User: The target is the lipoate--protein ligase of Halodesulfurarchaeum formicicum: MQATESVKVPDGKLVRVAVTFEESIEDVQITGDFFLQPPEARSDLEAAIEGQPADISVADLAAEIAAVDAECIGFEASDLAQATVEAIR

The starting design is a 73-residue minibinder: SERERIRREVERLKQGAKKADRAELKRLVGALIRLMVRVGAPKNARQAERLKRRLERSPEAAVAFMQQFKDNV

Backbone model:
Amino acid sequence: MQATESVKVPDGKLVRVAVTFEESIEDVQITGDFFLQPPEARSDLEAAIEGQPADISVADLAAEIAAVDAECIGFEASDLAQATVEAIR
Amino acid sequence: SERERIRREVERLKQGAKKADRAELKRLVGALIRLMVRVGAPKNARQAERLKRRLERSPEAAVAFMQQFKDNV
Repeated sequence: MQATESVKVPDGKLVRVAVTFEESIEDVQITGDFFLQPPEARSDLEAAIEGQPADISVADLAAEIAAVDAECIGFEASDLAQATVEAIR
Repeated sequence: SERERIRREVERLKQGAKKADRAELKRLVGALIRLMVRVGAPKNARQAERLKRRLERSPEAAVAFMQQFKDNV
């Protein structure tokens, strides 16, 4: 199954998530007008989400995203987690 | 344009950062962070501070981030 969610983060940036999923999250594409340090961390964020259960809670997914050694400018881990769960729902 | 003025300022910061010692790098990163806050890029002050701390430790990271910001502002 495939879905997309776009979120304008309050006081932040636009974050878009395109998710492919069945029982688990198989593929994630994260786009938007945010900034990352390091710039390469987009794939690390995607990899942290990929493989997780499709029924993962926002809180558990936010913890997985927050464990990535990167700075996200324009959104928080919880914003990305919520957009991902909402896309699956 | 305002976008072009920002790009030129970030370019100056980036060129400085390539040859900066530790103290000068902190100054240049501070100037970048203030510019980013002025244009509303960070969600909050915590994000701005965490980015500042990370870039102050690595000239290579600071230069790369300044390039990303310049290209996408």

How does it sit on the target?

Reply: The binder uses a loop and its third and fourth helices. The loop, around Lys43, meets the target's Glu76 and Asp79. The third helix runs along the target's strand from Glu71 to Ile73, and the fourth covers its Phe35, Leu36 and Gln37. All structures and outcomes here are computed, and none has been confirmed by experiment. Each variant is compared with the parent sequence, meaning the best design up to that point.

User: What does Arg54His do to the binder?

Reply: Arg54, in the third helix, lies against the target's Gln37 and Glu71 and forms a salt bridge with Asp69. With histidine, the modelled interaction is about the same, so the parent sequence stays. His54 touches Glu71 and hydrogen-bonds to it, which may make up for the lost bridge.

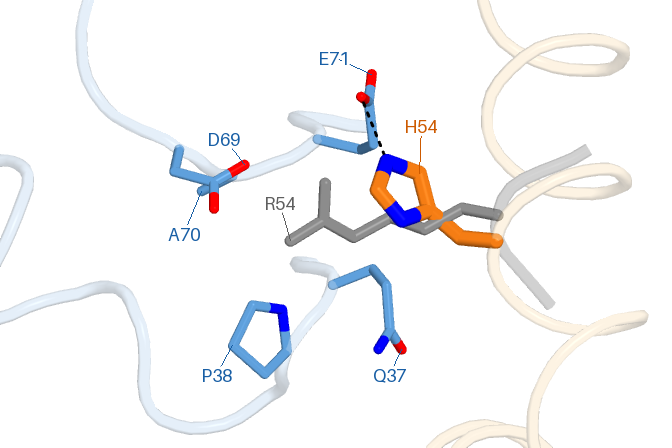
Arg54His near the target's Gln37, Asp69 and Glu71, with the old side chain in gray, the new one in orange and target residues in blue. These views use one predicted model apiece and draw its polar contacts as dashes; the discussion ignores those that don't recur across predictions.

User: And Leu55Gln, next door?

Reply: Leu55 rests against the target's Gln37. The modelled interaction gets much weaker, and the substitution is dropped. Gln55 only grazes Gln37, suggesting that this polar target residue is better served by a nonpolar surface to lie on than by another amide.

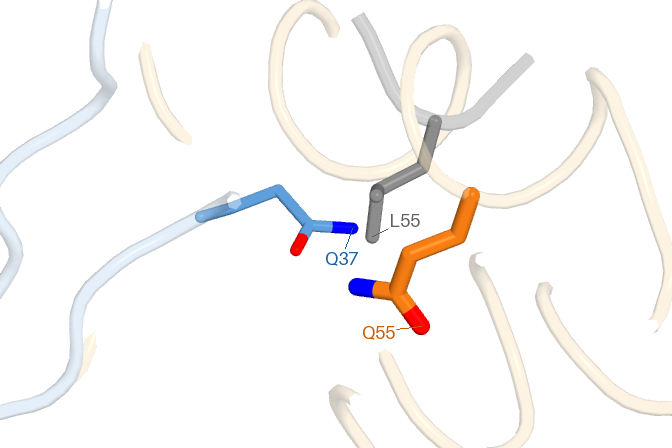
Leu55Gln beside the target's Gln37.

User: What about Gln68Tyr?

Reply: Gln68, in the fourth helix, contacts the target's Phe35 and hydrogen-bonds to the backbone of Leu36. Tyrosine makes the modelled interaction stronger, and this variant becomes the parent sequence. Tyr68 keeps both contacts and reaches the target's Pro39, probably because it combines a hydrogen-bonding group with a broad ring suited to lying against proline. Elsewhere, the binder's Lys43 gains contact with Gly74, while its Phe65 leaves Leu36.

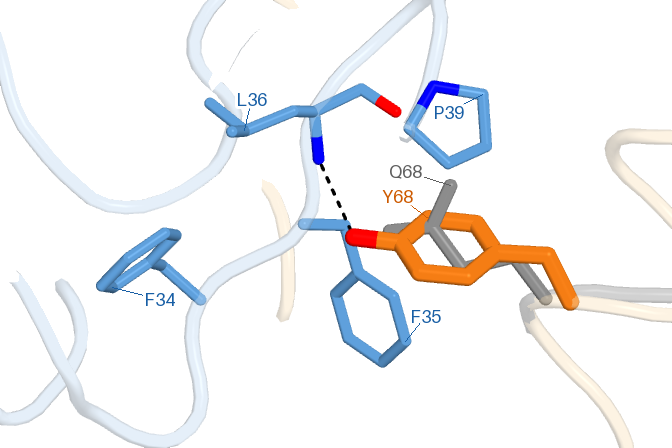
Gln68Tyr with the target's Phe34, Phe35, Leu36 and Pro39.

User: How does Arg54Phe fare?

Reply: In the parent, Arg54 touches the target's Gln37 and Glu71 and engages Asp69 through both a salt bridge and its backbone. The modelled interaction becomes far weaker, so arginine stays. Phe54 retains only Gln37, and other contacts shift, with the binder's Leu55 leaving Gln37 and its Phe65 leaving Phe35. Since histidine is tolerated, the likely problem is a ring that offers no hydrogen bond to this acidic patch.

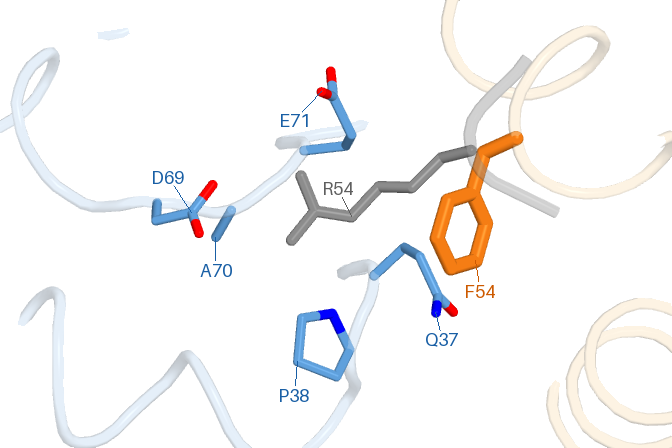
Arg54Phe with the target's Gln37, Asp69 and Glu71.

User: What happens with Ala41Gln?

Reply: Ala41, in the binder's loop, sits against the target's Phe35 and shares a backbone-to-backbone hydrogen bond with Gly74. This variant has a much weaker modelled interaction and is set aside. Gln41 gives up both contacts and instead meets the target's Asp11, Gly12 and Lys13, while the binder's Lys43 loses Val9, Gly74 and Glu76. The longer side chain seems to push the loop out of place.

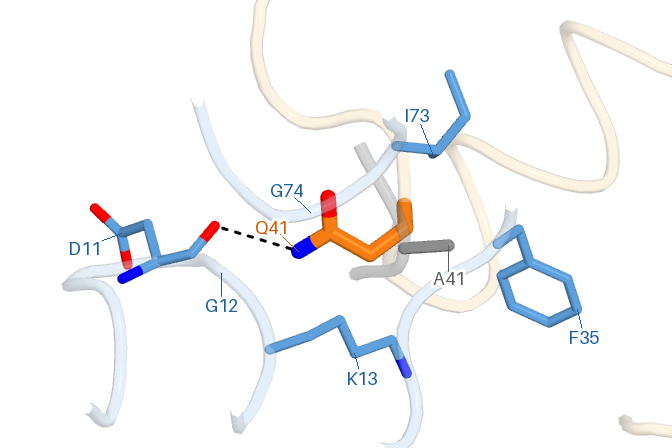
Ala41Gln among the target's Asp11, Gly12, Lys13, Phe35 and Gly74.

User: What does Arg50Lys do?

Reply: Arg50, in the third helix, lies along the target's Glu71 and forms a salt bridge with it. The modelled interaction hardly changes, and the parent is kept. Lys50 still touches Glu71 but makes no bridge, so that particular ion pair appears to contribute little.

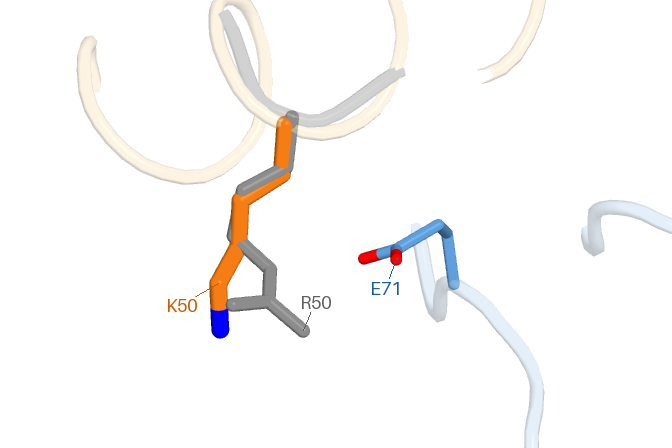
Arg50Lys beside the target's Glu71.

User: And Gln47Leu, a turn earlier in that helix?

Reply: Gln47 hydrogen-bonds to the backbone of the target's Cys72, Gly74 and Phe75. Leucine leaves the modelled interaction far weaker and is not retained. The binder can no longer be placed reliably, so there are no new contacts to describe. A glutamine amide both donates and accepts hydrogen bonds, whereas leucine would presumably cover those backbone groups without satisfying them.

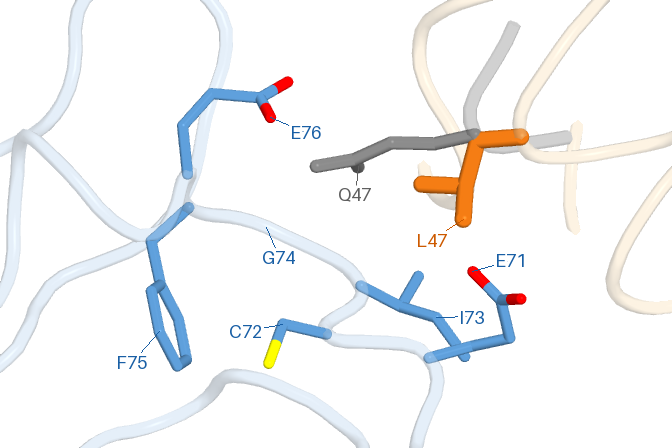
Gln47Leu along the target's stretch from Glu71 to Glu76.

User: What about Leu51Glu?

Reply: Leu51, also in the third helix, nestles against the target's Gln37 and Ile73. The modelled interaction weakens sharply, so leucine stays. The prediction settles on no dependable arrangement for this variant. Glutamate would put a charge against nonpolar Ile73, on an already acidic face, and either burial or repulsion could be responsible.

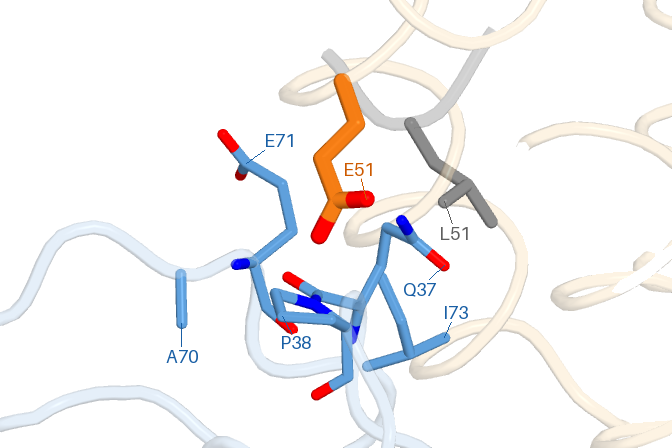
Leu51Glu, overlaid on the parent's pose, with the target's Gln37, Glu71 and Ile73.

User: How does Ala41Ser compare with the parent?

Reply: Ala41 provides the contact with the target's Phe35 and the backbone bond to Gly74. With serine the modelled interaction is essentially unchanged, and alanine remains. Ser41 preserves both, with some reshuffling around the binder's Arg50 and Arg54. Alongside the glutamine result, this suggests that size matters more than polarity here.

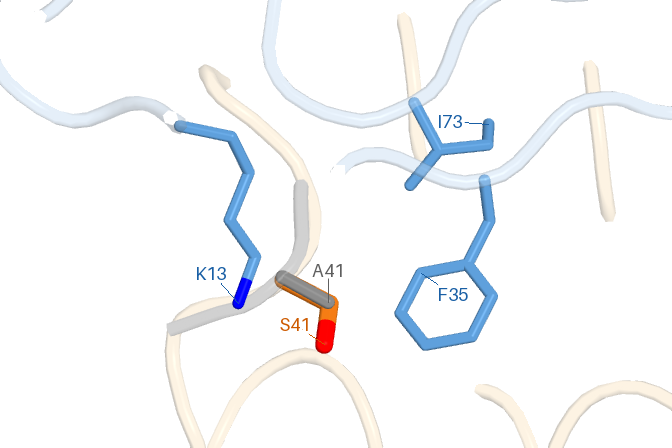
Ala41Ser with the target's Lys13, Phe35 and Ile73.

User: What does Arg46Met do?

Reply: In the parent, Arg46 of the third helix forms a salt bridge with the target's Glu76. The modelled interaction holds about level, and the substitution is not carried forward. Met46 has no consistent contact with the target. The bridge looks dispensable, perhaps because other binder residues also attend to Glu76.

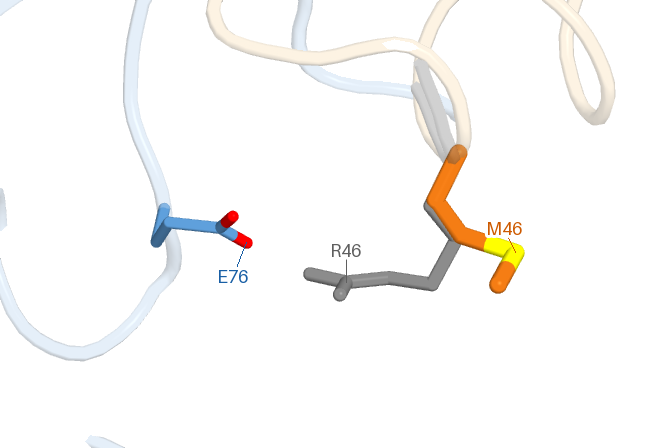
Arg46Met near the target's Glu76.

User: And Lys43Phe?

Reply: From the binder's loop, Lys43 lies against the target's Val9, Gly74 and Glu76 and ends in a salt bridge with Asp79. Phenylalanine makes the modelled interaction much weaker and is discarded. No trustworthy binding position emerges. Lysine probably suits this spot by pairing a slender, flexible chain with a positive tip, and a bulky neutral ring offers neither.

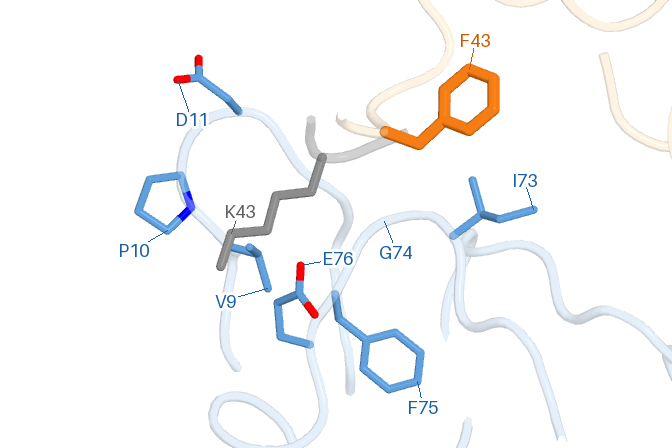
Lys43Phe with the target's Val9, Asp11, Gly74, Phe75 and Glu76.

User: What about Asn72Ile?

Reply: The binder's Asn72, near the end of the fourth helix, only brushes the target's Phe35. The modelled interaction gets weaker, so asparagine stays. Ile72 does make fuller contact with Phe35, and the binder's Arg54 picks up Ala70 and the backbone of Gln37. These added contacts do not explain the decline.

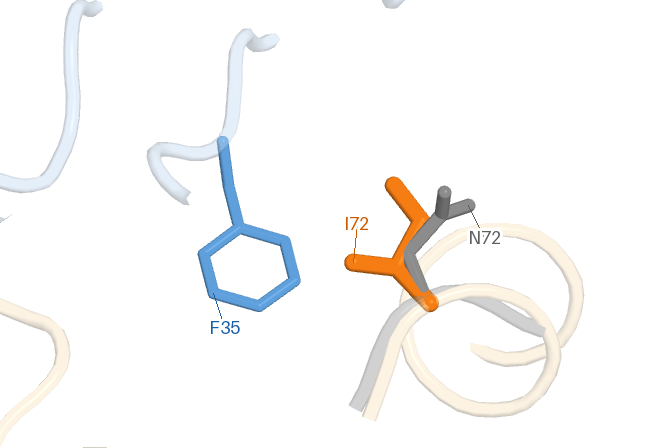
Asn72Ile beside the target's Phe35.

User: What happens with Ala61Ser?

Reply: Ala61, in the fourth helix, is in marginal contact with the target's Gln37. There is no real change in the modelled interaction, and the parent stands. Ser61 is just as peripheral, although the binder's Arg54 loses its contact with Glu71. The added hydroxyl apparently finds little to do.

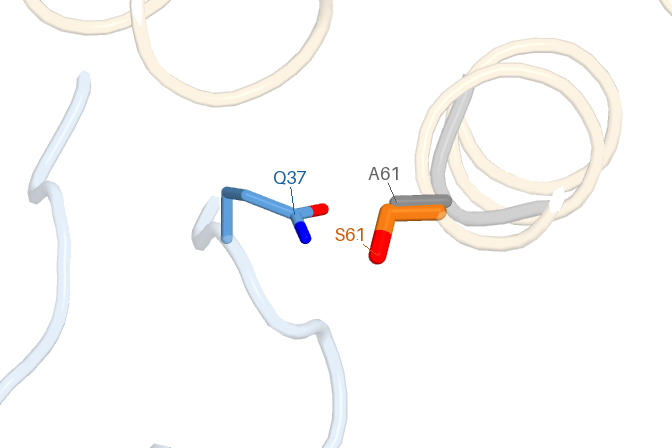
Ala61Ser near the target's Gln37.

User: How does Pro42Phe fare?

Reply: Pro42, in the binder's loop, rests on the target's Ile73. The modelled interaction gets stronger, and this variant, which also carries Tyr68, becomes the parent sequence. Phe42 keeps the Ile73 contact, and the binder's Phe65 now reaches Ile73 too. The ring plausibly completes a tighter nonpolar cluster around that isoleucine.

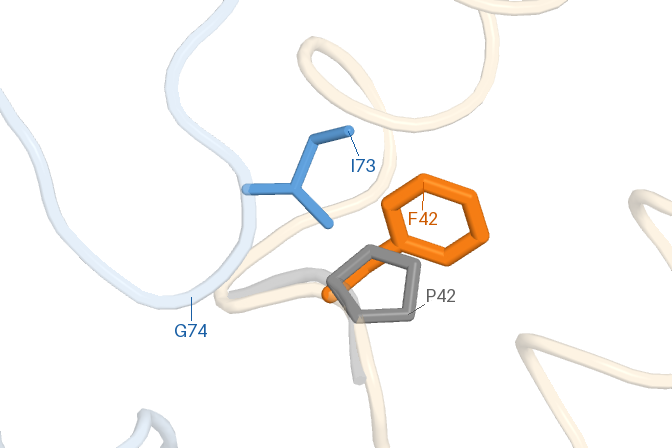
Pro42Phe with the target's Ile73 and Gly74.

User: What does Phe42Leu do from there?

Reply: Phe42 covers the target's Ile73. With leucine the modelled interaction is weaker, so phenylalanine is kept. Leu42 still touches Ile73, but the binder's Ala41 loses Phe35 and its backbone bond to Gly74, and Lys43 loses Val9. New hydrogen bonds from the binder's Gln47 and Arg54 evidently do not compensate, and the cost seems to lie in how the loop sits.

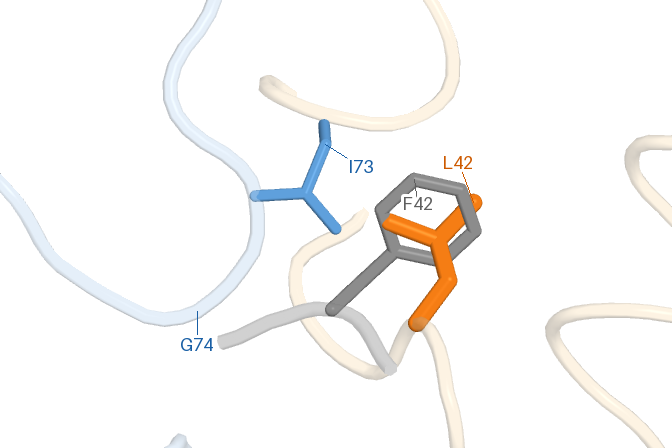
Phe42Leu with the target's Ile73 and Gly74.

User: And Phe42Met?

Reply: This replaces the same ring on the target's Ile73. The modelled interaction again gets weaker, and Phe42 stays. Met42 touches Ile73 and the binder's Gln47 gains a bond to Glu76, but Ala41 and Lys43 suffer the same losses as with leucine. Proline and phenylalanine both allow those loop contacts, so a rigid ring may seat the loop better than a flexible chain.

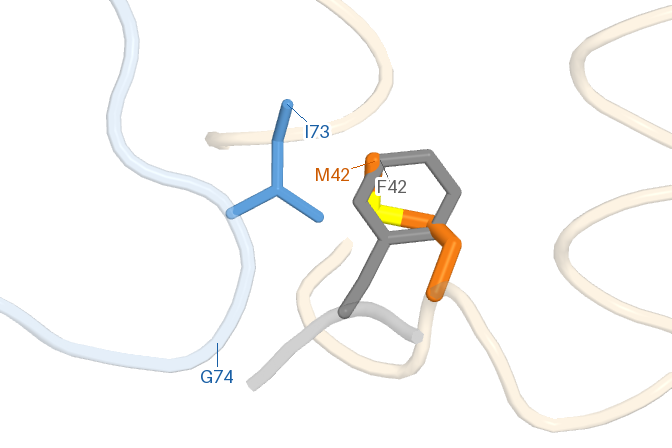
Phe42Met with the target's Ile73 and Gly74.

User: What about Phe65Leu?

Reply: Phe65, in the fourth helix, spans the target's Phe35, Gln37 and Ile73. The result is a weaker modelled interaction, and the parent is retained. Leu65 merely skims Leu36 and Gln37, though the binder's Arg54 gains a salt bridge with Glu71 and its Tyr68 gains contact with Leu36. Leucine is probably too small to bridge Phe35 and Ile73.

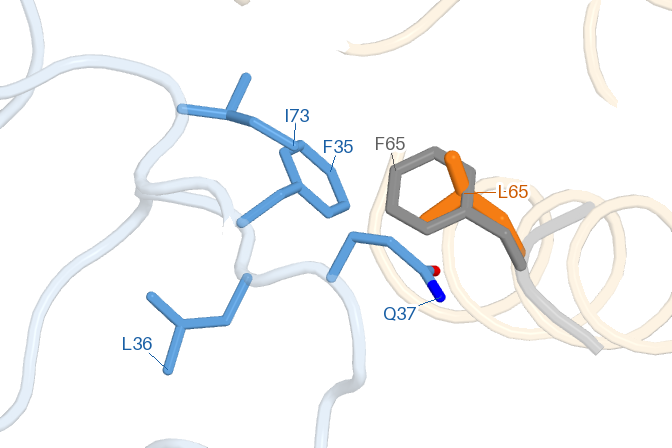
Phe65Leu with the target's Phe35, Leu36, Gln37 and Ile73.

User: What does Asn72His do?

Reply: In this parent, the binder's Asn72 lies against the target's Phe35. The modelled interaction stays much the same, so the substitution is not adopted. His72 keeps that contact. Given the isoleucine result, this edge position may prefer a polar side chain, though the contacts do not show why.

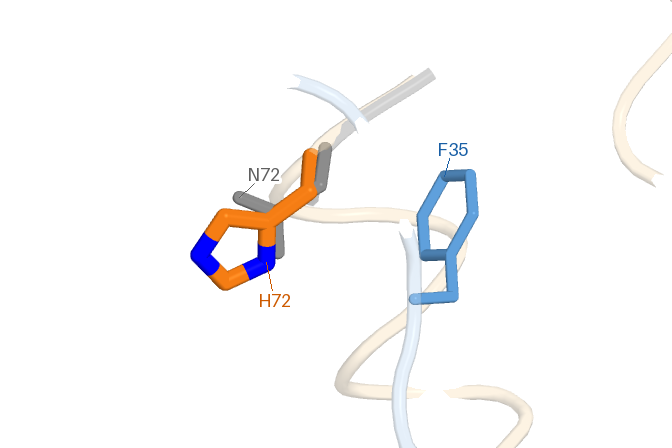
Asn72His beside the target's Phe35.

User: Which design comes out best overall?

Reply: It is the one carrying Gln68Tyr and Pro42Phe: SERERIRREVERLKQGAKKADRAELKRLVGALIRLMVRVGAFKNARQAERLKRRLERSPEAAVAFMQYFKDNV

Its modelled interaction is much stronger than the starting design's, and its interface is predicted with confidence.

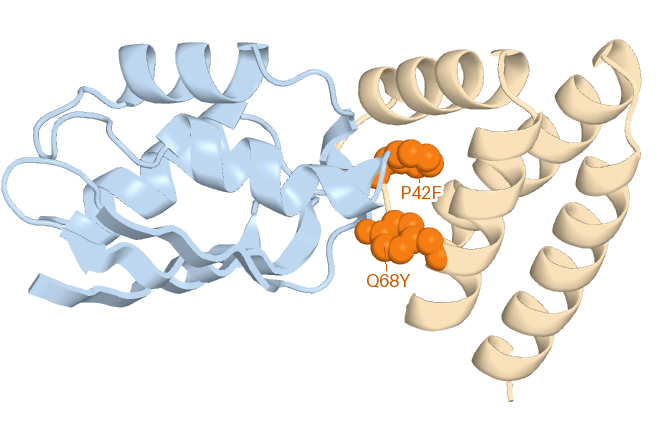
The whole final complex, with the target in pale blue, the binder in pale orange and the side chains that differ from the start as orange spheres.

User: So what does this target want from a binder?

Reply: The predictions favor a well-filled nonpolar center over the target's Phe35, Gln37 and Ile73. On the binder, that means phenylalanine at 42 and 65, leucine at 51 and 55, and a tyrosine at 68 that reaches the target's Pro39 while bonding to the Leu36 backbone.

Around that center, they favor specific polar partners: the binder's Gln47 for the backbone of Cys72, Gly74 and Phe75, its Lys43 for Asp79, and a hydrogen-bonding arginine or histidine at 54 for the patch around Asp69 and Glu71. Binder position 41 does best small, as alanine or serine, so that its backbone can meet the target's Gly74. Positions 46, 50 and 61 tolerate the substitutions tried, and 72 accepts asparagine or histidine.

The predictions argue against a long side chain at binder position 41, leucine or methionine at 42, leucine at 65, isoleucine at 72, polar or acidic replacements for the central leucines, and purely nonpolar side chains at 43, 47 and 54.